# Side-chain substitutions in a minibinder for a DUF3467 protein

The target is a DUF3467 domain-containing protein from Bacillaceae.

Target sequence: MDTVPFNVYCNSIDIMMGLHDIILNLQKQSPTENIYLGQVTMSPQHAKQFAYLLLEHVKKYEEIFGEIPSPPSEEKMRELSEQGIIGVKSGE

Starting binder sequence: PSLLDRFVDVVEEVLREKGRRVVEVVLVLAEAIGYLEFRIVTVDPRDPGVLYFYFGTFVFAPSQPEEVVLRRFRVKMERLLQ

Here is the predicted structure of the unmutated complex.
């Protein structure tokens, strides 16, 4: 594709969900700044399809190139909190 | 107050300013590496049957002054929690 509306490096996505849409806020984060790149809005149906498609391709990547390290499980997160390595706070 | 407490204060202050009612705020902070994960659920009191969910992350240098970190986080929350 010779020309595209934009081409960005995104290393962080915040997600907003409402009844009718799912909004991806694309960002480039560093320890000293956040650069907002744009938003992608999808219907819930499209977002679900995209999530499955992306996961399928990640699984294929791992078959070919080796496992991508997973984030900690909820059980592991609880253990880390009890050990004081992370702090967790819930509020209303 | 801890840095974690201060992050929660920022979220609650921004939501109050925008007139959103808080249903849930969950923050996970790994302070030593400058990593924060957030899950925020709100409702617009004018349409209380509709929930809005916000999930994301924020990173910072642990060596940055706390006030600078909190100011950066506030800017992010003001943009996200519109």
């Amino acid at each position: 594709m010779d020309t595209v509306p934009f081409n960005v490096y995104c290393n962080s996505i915040d997600i907003m969900m409402g009844l009718h849409d799912i909004i991806l806020n694309l960002q480039k984060q560093s320890p000293t700044e956040n650069i907002y790149l744009g938003q992608v809005t999808m219907s819930p149906q499209h977002a679900k399809q995209f999530a499955y498609l992306l996961l399928e391709h990640v699984k294929k990547y791992e078959e070919i190139f080796g496992e991508i390290p997973s984030p900690p499980s909820e059980e592991k997160m609880r253990e880390l909190s009890e050990q004081g390595i992370i702090g967790v706070k819930s509020g209303e | 107050p801890s840095l974690l407490d201060r992050f929660v204060d920022v979220v609650e202050e921004v939501l109050r300013e925008k007139g959103r009612r808080v249903v849930e705020v969950v923050l996970v902070l790994a302070e030593a590496i400058g990593y924060l994960e957030f899950r925020i659920v709100t409702v617009d009191p004018r349409d209380p049957g509709v929930l809005y969910f916000y999930f994301g992350t924020f990173v910072f240098a642990p060596s940055q002054p706390e006030e600078v970190v909190l100011r950066r986080f506030r800017v992010k929350m003001e943009r996200l929690l519109q």

All structures and binding changes here are computed by a model that predicts and scores each variant's interface; none is measured.

## Phe60Tyr

Q: The starting design is the first template, the best design so far against which a variant is judged. Its Phe60, in strand 3, only grazes target Pro31. What does adding a hydroxyl to the ring do?

A: The variant scores level with the template and is not kept. Tyrosine stays just as peripheral, and its hydroxyl appears to find no partner.

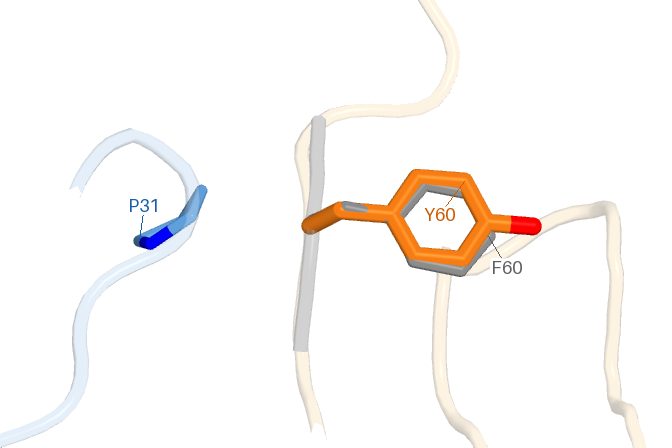
Phe60Tyr beside target Pro31, with the old side chain in gray, the new one in orange and the target in blue. These views use one predicted model apiece and draw its polar contacts as dashes; only those that persist from model to model count as bonds in the text.

## Ala61Phe

Q: Ala61, in a binder loop, makes a backbone hydrogen bond with target Pro31. How does a large aromatic side chain fare here?

A: It scores about the same, so alanine stays. The ring lies against target Pro31 and Thr32, but the backbone bond disappears, as does the contact of binder Gln64 with target Thr32. Gains and losses may cancel.

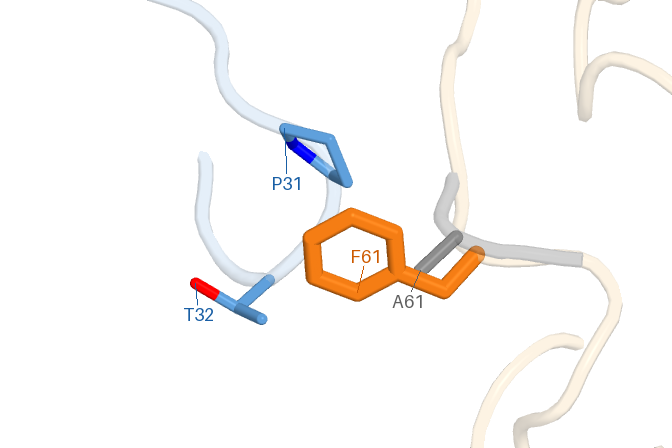
Ala61Phe with target Pro31 and Thr32.

## Val23Leu

Q: Binder Val23, in strand 1, brushes Gly91 and Glu92 at the end of the target chain. Does the longer leucine make a difference?

A: The variant scores on a par with the template, which is unchanged. Leucine has no consistent contact with the target, so its extra carbon probably goes unused at the interface.

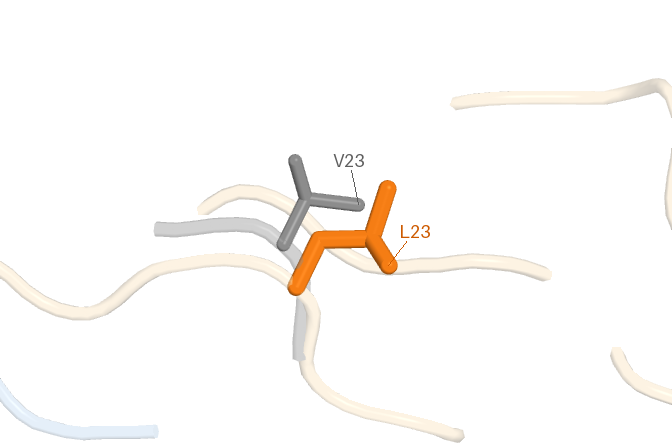
Val23Leu, with no target residue near enough to be drawn.

## Val28Arg

Q: Further along strand 1, binder Val28 rests against target Ile86 and Val88. What happens when this small hydrophobic residue becomes a long, positively charged one?

A: The variant scores above the template and replaces it. Arginine forms a salt bridge with target Glu74 and lies against target Met77 and Val88. It probably suits the site because its aliphatic stem preserves hydrophobic contact while its charged tip reaches the acid on the target's helix.

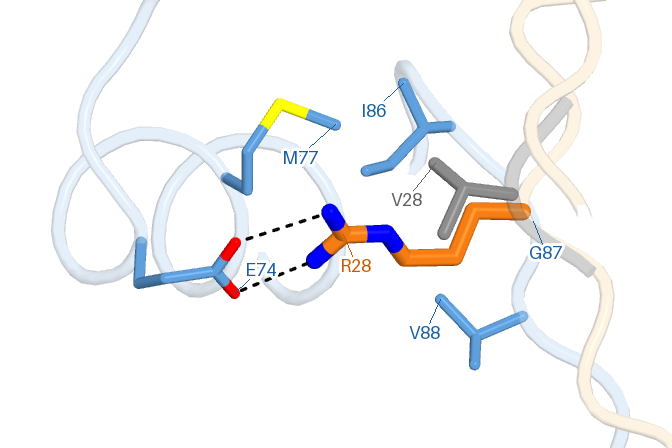
Val28Arg among target Glu74, Met77, Ile86 and Val88.

## Phe53Pro

Q: Binder Phe53, in strand 3, meets target Met17 through both side-chain packing and a backbone hydrogen bond. What does proline do in its place?

A: This variant scores far below the template and is dropped. Proline retains both kinds of contact, so the local picture does not explain the fall. Farther away, binder Leu4 and Asp5 lose their packing against the target's C-terminal tail. Proline lacks an amide hydrogen and restricts the backbone, so it may distort the sheet enough to move helix 1.

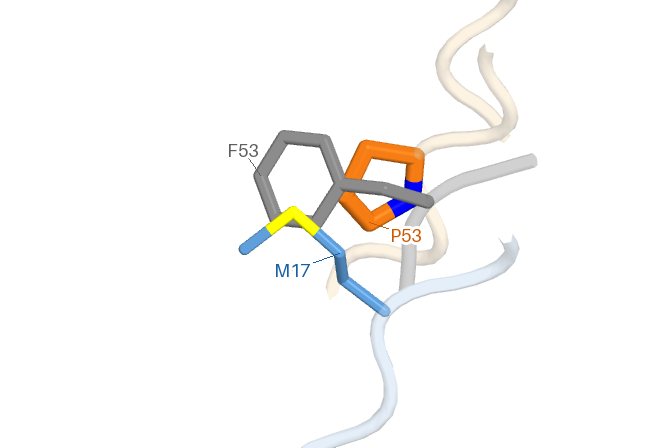
Phe53Pro next to target Met17.

## Ala30Phe

Q: Ala30, in the binder's first strand, touches target Ile86. How does the interface respond to a phenyl ring here?

A: The score hardly moves, and the template keeps alanine. Phenylalanine reaches target Met77 and Leu80 in place of Ile86, apparently trading one hydrophobic patch for another of similar worth.

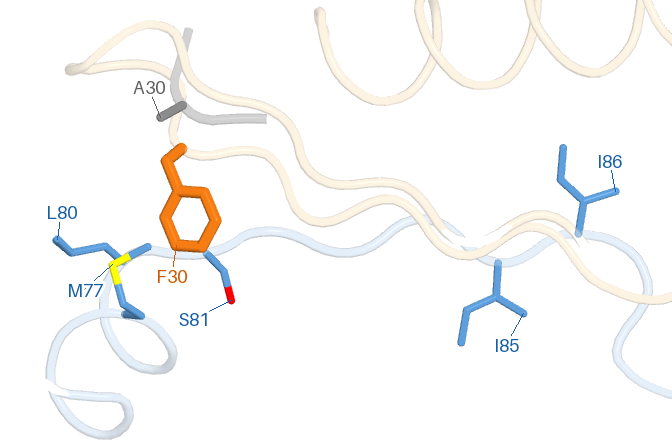
Ala30Phe with target Met77, Leu80, Ser81, Ile85 and Ile86.

## Leu29Phe

Q: Binder Leu29 pairs its backbone with that of target Gly87. Does it matter whether its hydrophobic side chain is aliphatic or aromatic?

A: Phenylalanine scores below the template, so leucine remains. The bond to target Gly87 is lost, leaving only a faint contact with target Ser81. The binder shifts on the target, and its Leu4 and Asp5 lose packing against the tail. The rigid, bulkier ring may not fit where the strand and tail pair up.

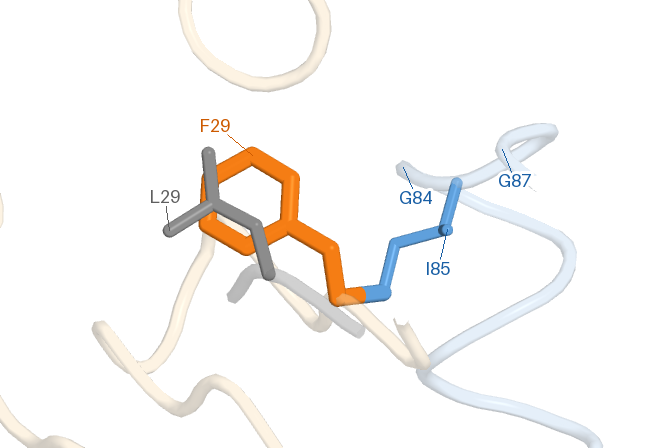
Leu29Phe near target Gly84, Ile85 and Gly87.

## Val8Phe

Q: Val8, on binder helix 1, sits against target Lys89. What follows from enlarging it to phenylalanine?

A: The result scores above the template, and Phe8 is carried forward along with Arg28. The ring spans target Lys89, Ser90 and Gly91, while binder Val26 picks up contact with target Ser90. A broad, flat side chain probably covers this stretch well, since serine and glycine leave the backbone accessible.

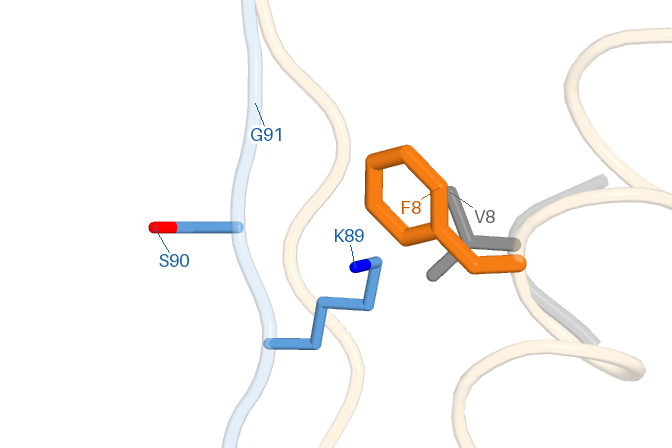
Val8Phe alongside target Lys89, Ser90 and Gly91.

## Glu12Lys

Q: One helical turn away, binder Glu12 has no lasting contact with the target. What is the effect of reversing its charge?

A: The variant scores level with the template and is not adopted. Lysine does reach target Glu92, lying against it and hydrogen bonding to its backbone. An exposed contact with a chain end, which is often mobile, may be worth little.

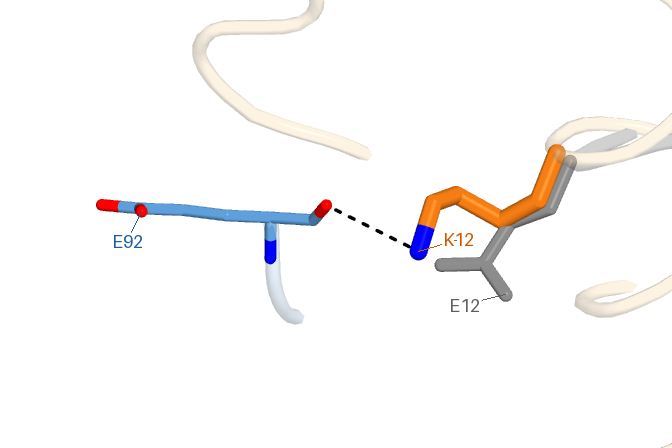
Glu12Lys with target Glu92.

## Phe55Ala

Q: Binder Phe55, in strand 3, makes a backbone hydrogen bond with target Ile15, and its ring touches target Ile15 and Met17. What if the ring is removed?

A: Alanine scores about the same, and the template is left as it is. The side-chain packing goes but the backbone bond survives, suggesting that strand pairing is what matters at this position.

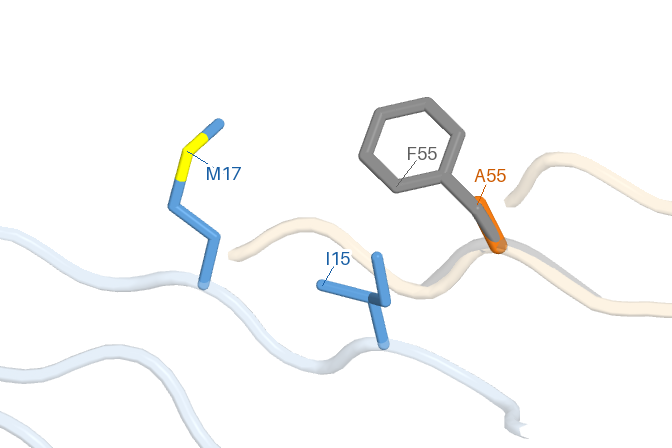
Phe55Ala beside target Ile15 and Met17.

## Val25Ser, Arg46His, Val50Asn and Leu80Pro

Q: Binder Val25, in strand 1, bonds to the backbone of target Gly91. Among the binder's loop residues, Arg46 skims target Asp21 and Val50 touches target Leu19, while binder Leu80, in helix 2, leans on target Met16. How do serine, histidine, asparagine and proline, respectively, fare together?

A: They score far below the template, and none is kept. The model cannot place this binder reliably, so there are no new contacts to interpret. Proline could disrupt the helix and serine could weaken the strand, but the four effects cannot be separated.

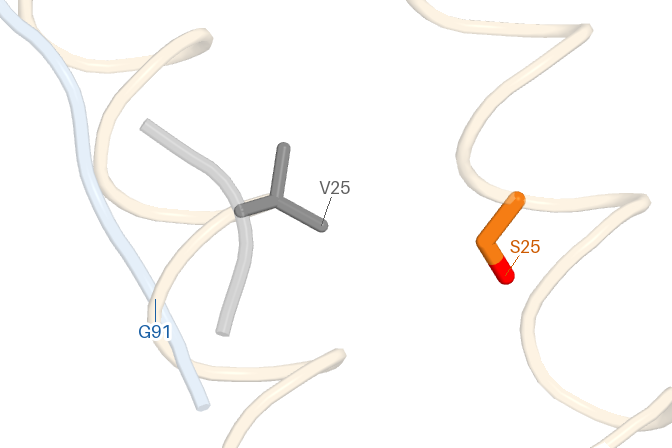
Val25Ser near target Gly91, with the variant laid onto the template's pose.

## Glu12Lys, Val26Met, Val50Ser and Phe55His

Q: In the binder, Glu12 has no regular partner, Val26 touches target Ser90, Val50 touches target Leu19, and Phe55 lies against target Ile15 and Met17. What comes of changing them to lysine, methionine, serine and histidine at once?

A: The combination scores above the template and becomes the new one. Binder Lys12 engages target Glu92, Met26 keeps the contact with target Ser90, Ser50 nearly lets go of target Leu19, and His55 retains only the backbone bond to target Ile15. Binder Arg39 also gains a salt bridge with target Glu74, which may help. No single substitution can take the credit, and Glu12Lys alone makes no clear difference.

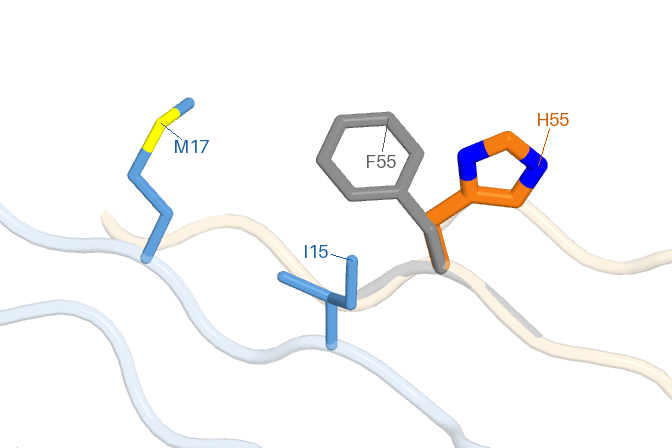
Phe55His with target Ile15 and Met17.

## Leu27Val

Q: Binder Leu27, in strand 1, forms a backbone hydrogen bond with target Lys89. How does the shorter, beta-branched valine compare?

A: The two score alike, and leucine stays. Valine preserves the bond and adds some packing against the same lysine. It is well suited to strands, so it probably just maintains a pairing that is already in place.

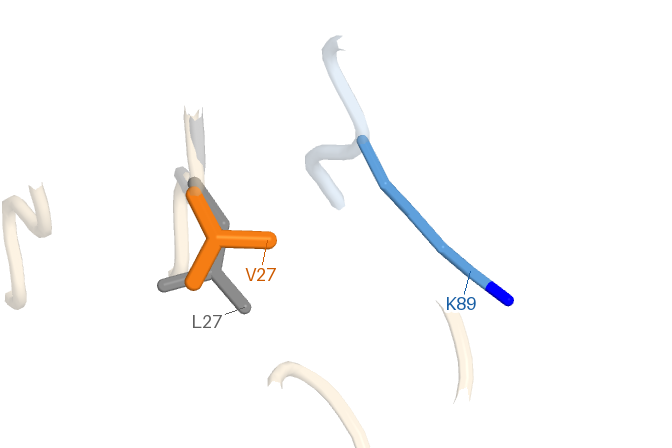
Leu27Val next to target Lys89.

## Lys76Ala

Q: Lys76, on binder helix 2, forms a salt bridge with target Asp14 and a hydrogen bond with target Gln27. What does trimming it to alanine do?

A: The variant scores below the template and is set aside. Alanine makes neither interaction and only just reaches target Asn34, while binder Tyr52 loses contact with target Met16 and Met17. Lysine's length and charge seem to matter on this polar part of the target's sheet.

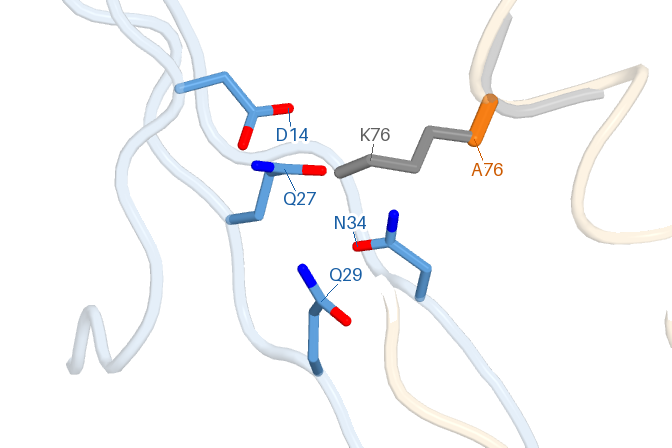
Lys76Ala with target Asp14, Gln27, Gln29 and Asn34.

## Phe8Trp, Ala30Leu, Val59His and Gln64Ser

Q: Binder Phe8 covers target Lys89 to Gly91, and binder Ala30 lightly meets target Ile85 and Ile86. Binder Val59 rests on target Gln29 and Ser30, and binder Gln64 grazes target Pro31 and Thr32. What happens with tryptophan, leucine, histidine and serine in these places?

A: The variant scores far below the template, which stands. Binder Trp8 covers the same tail residues and Leu30 settles against the target's isoleucines. His59 exchanges packing for a backbone hydrogen bond with target Gln29, and Ser64 loses touch with the target. The bonding of binder Thr57 to target Gln29 changes too. Disturbance along strand 3 is one possible cause, though no substitution is isolated.

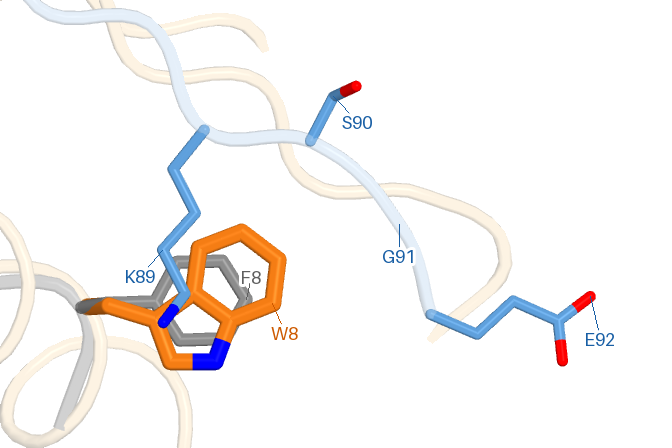
Phe8Trp alongside target Lys89, Ser90, Gly91 and Glu92.

## Phe8Lys

Q: The ring of binder Phe8 lies along target Lys89, Ser90 and Gly91, just short of the acidic Glu92. How does a flexible, positive side chain do here?

A: Lysine scores below the template, so phenylalanine is retained. The new side chain finds no stable partner, binder Lys12 loses its hydrogen bond to target Glu92, and binder Arg28 parts from target Met77. Taken with Val8Phe, this suggests that the site rewards a broad nonpolar surface.

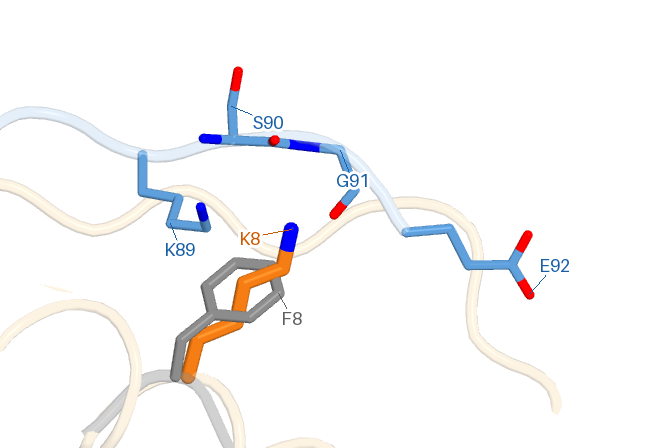
Phe8Lys with target Lys89, Ser90, Gly91 and Glu92.

## Phe60Trp

Q: Binder Phe60 still makes only glancing contact with target Pro31. What does the larger ring system of tryptophan bring?

A: It scores below the template and is not kept. Its contact with the proline is equally faint and does not explain the result. Elsewhere, binder Tyr52, Val59 and Leu80 lose packing against target Met17, Ser30 and Met16, respectively. Since tyrosine is tolerated, tryptophan's greater bulk may be unsettling the surrounding structure.

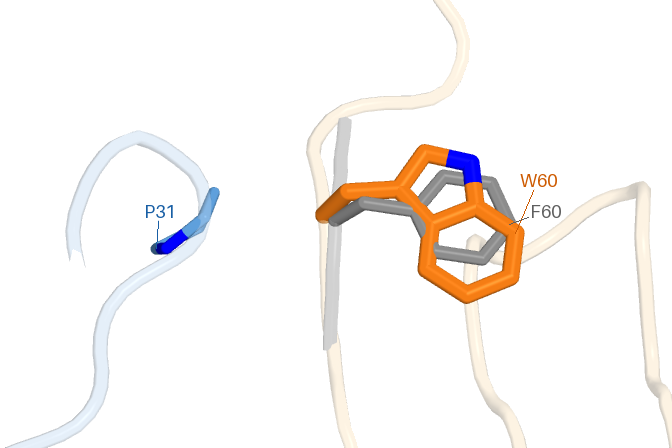
Phe60Trp beside target Pro31.

## Gly56Arg

Q: Binder Gly56, in strand 3, is in marginal contact with the negatively charged target Asp14. What happens when arginine is placed there?

A: The variant scores far below the template and is discarded. No dependable bound arrangement emerges, so the reason is uncertain. The flanking binder residues, His55 and Thr57, both bond to the target's strand, and there may be no room for a large side chain between them, however suitable its charge.

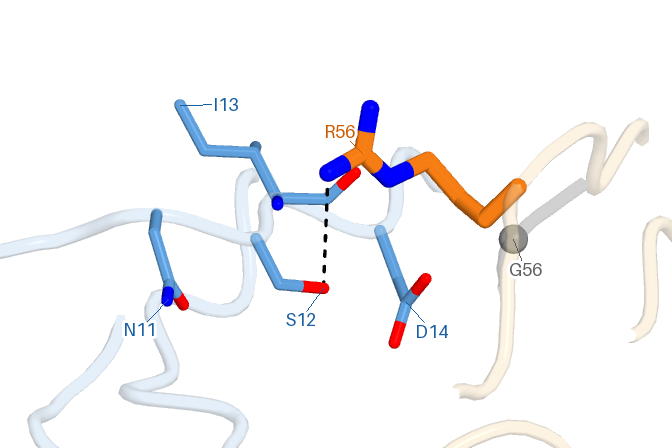
Gly56Arg with target Asn11, Ser12, Ile13 and Asp14.

## Arg79Ile

Q: Arg79, on binder helix 2, lies against target Tyr36. How does an uncharged, branched side chain compare?

A: Isoleucine scores even with the template, which keeps arginine. It touches the same tyrosine, so this contact probably depends on nonpolar surface more than on charge.

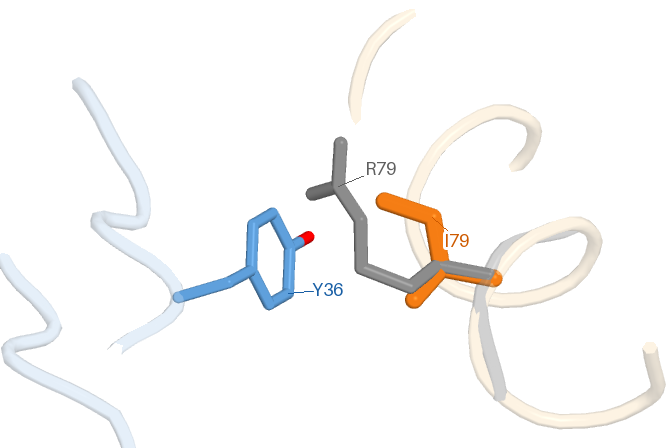
Arg79Ile next to target Tyr36.

## What this target wants from a binder

The best design overall carries Val8Phe, Glu12Lys, Val26Met, Val28Arg, Val50Ser and Phe55His. It scores far above the starting design, and its interface is predicted with confidence.

Final binder sequence: PSLLDRFFDVVKEVLREKGRRVVEVMLRLAEAIGYLEFRIVTVDPRDPGSLYFYHGTFVFAPSQPEEVVLRRFRVKMERLLQ

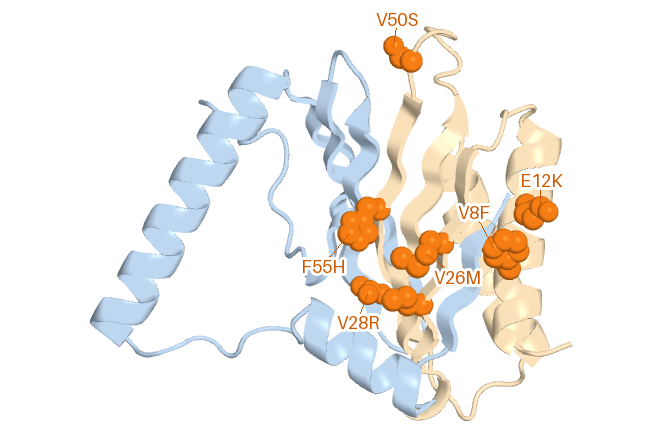
The whole final complex, with the target in pale blue, the binder in pale orange and the side chains that differ from the start as orange spheres.

The predictions favor a binder that pairs its backbone with two stretches of the target. Binder positions 25, 27 and 29 run along the target's tail at Gly91, Lys89 and Gly87, while binder positions 53, 55 and 57 follow the target's strand at Met17, Ile15 and Asp14. Some side chains here can shrink with little predicted effect, as at 27 and 55, where the backbone bonds persist.

Around that frame, the predictions favor phenylalanine over valine or lysine at binder position 8, where it covers the tail. They also favor long, positive side chains facing the target's acids: arginine at 28 for target Glu74, and lysine at 76 for target Asp14. Binder Leu4, Tyr52, Tyr54, Val59 and Leu80 add modelled packing, though none is tested alone, and the substitutions at 12, 26, 50 and 55 are favored only as a group.

The predictions disfavor proline at binder position 53, arginine in place of Gly56, phenylalanine at 29 and tryptophan at 60. Extra hydrophobic bulk at 23, 30 or 61 brings no predicted gain in binding.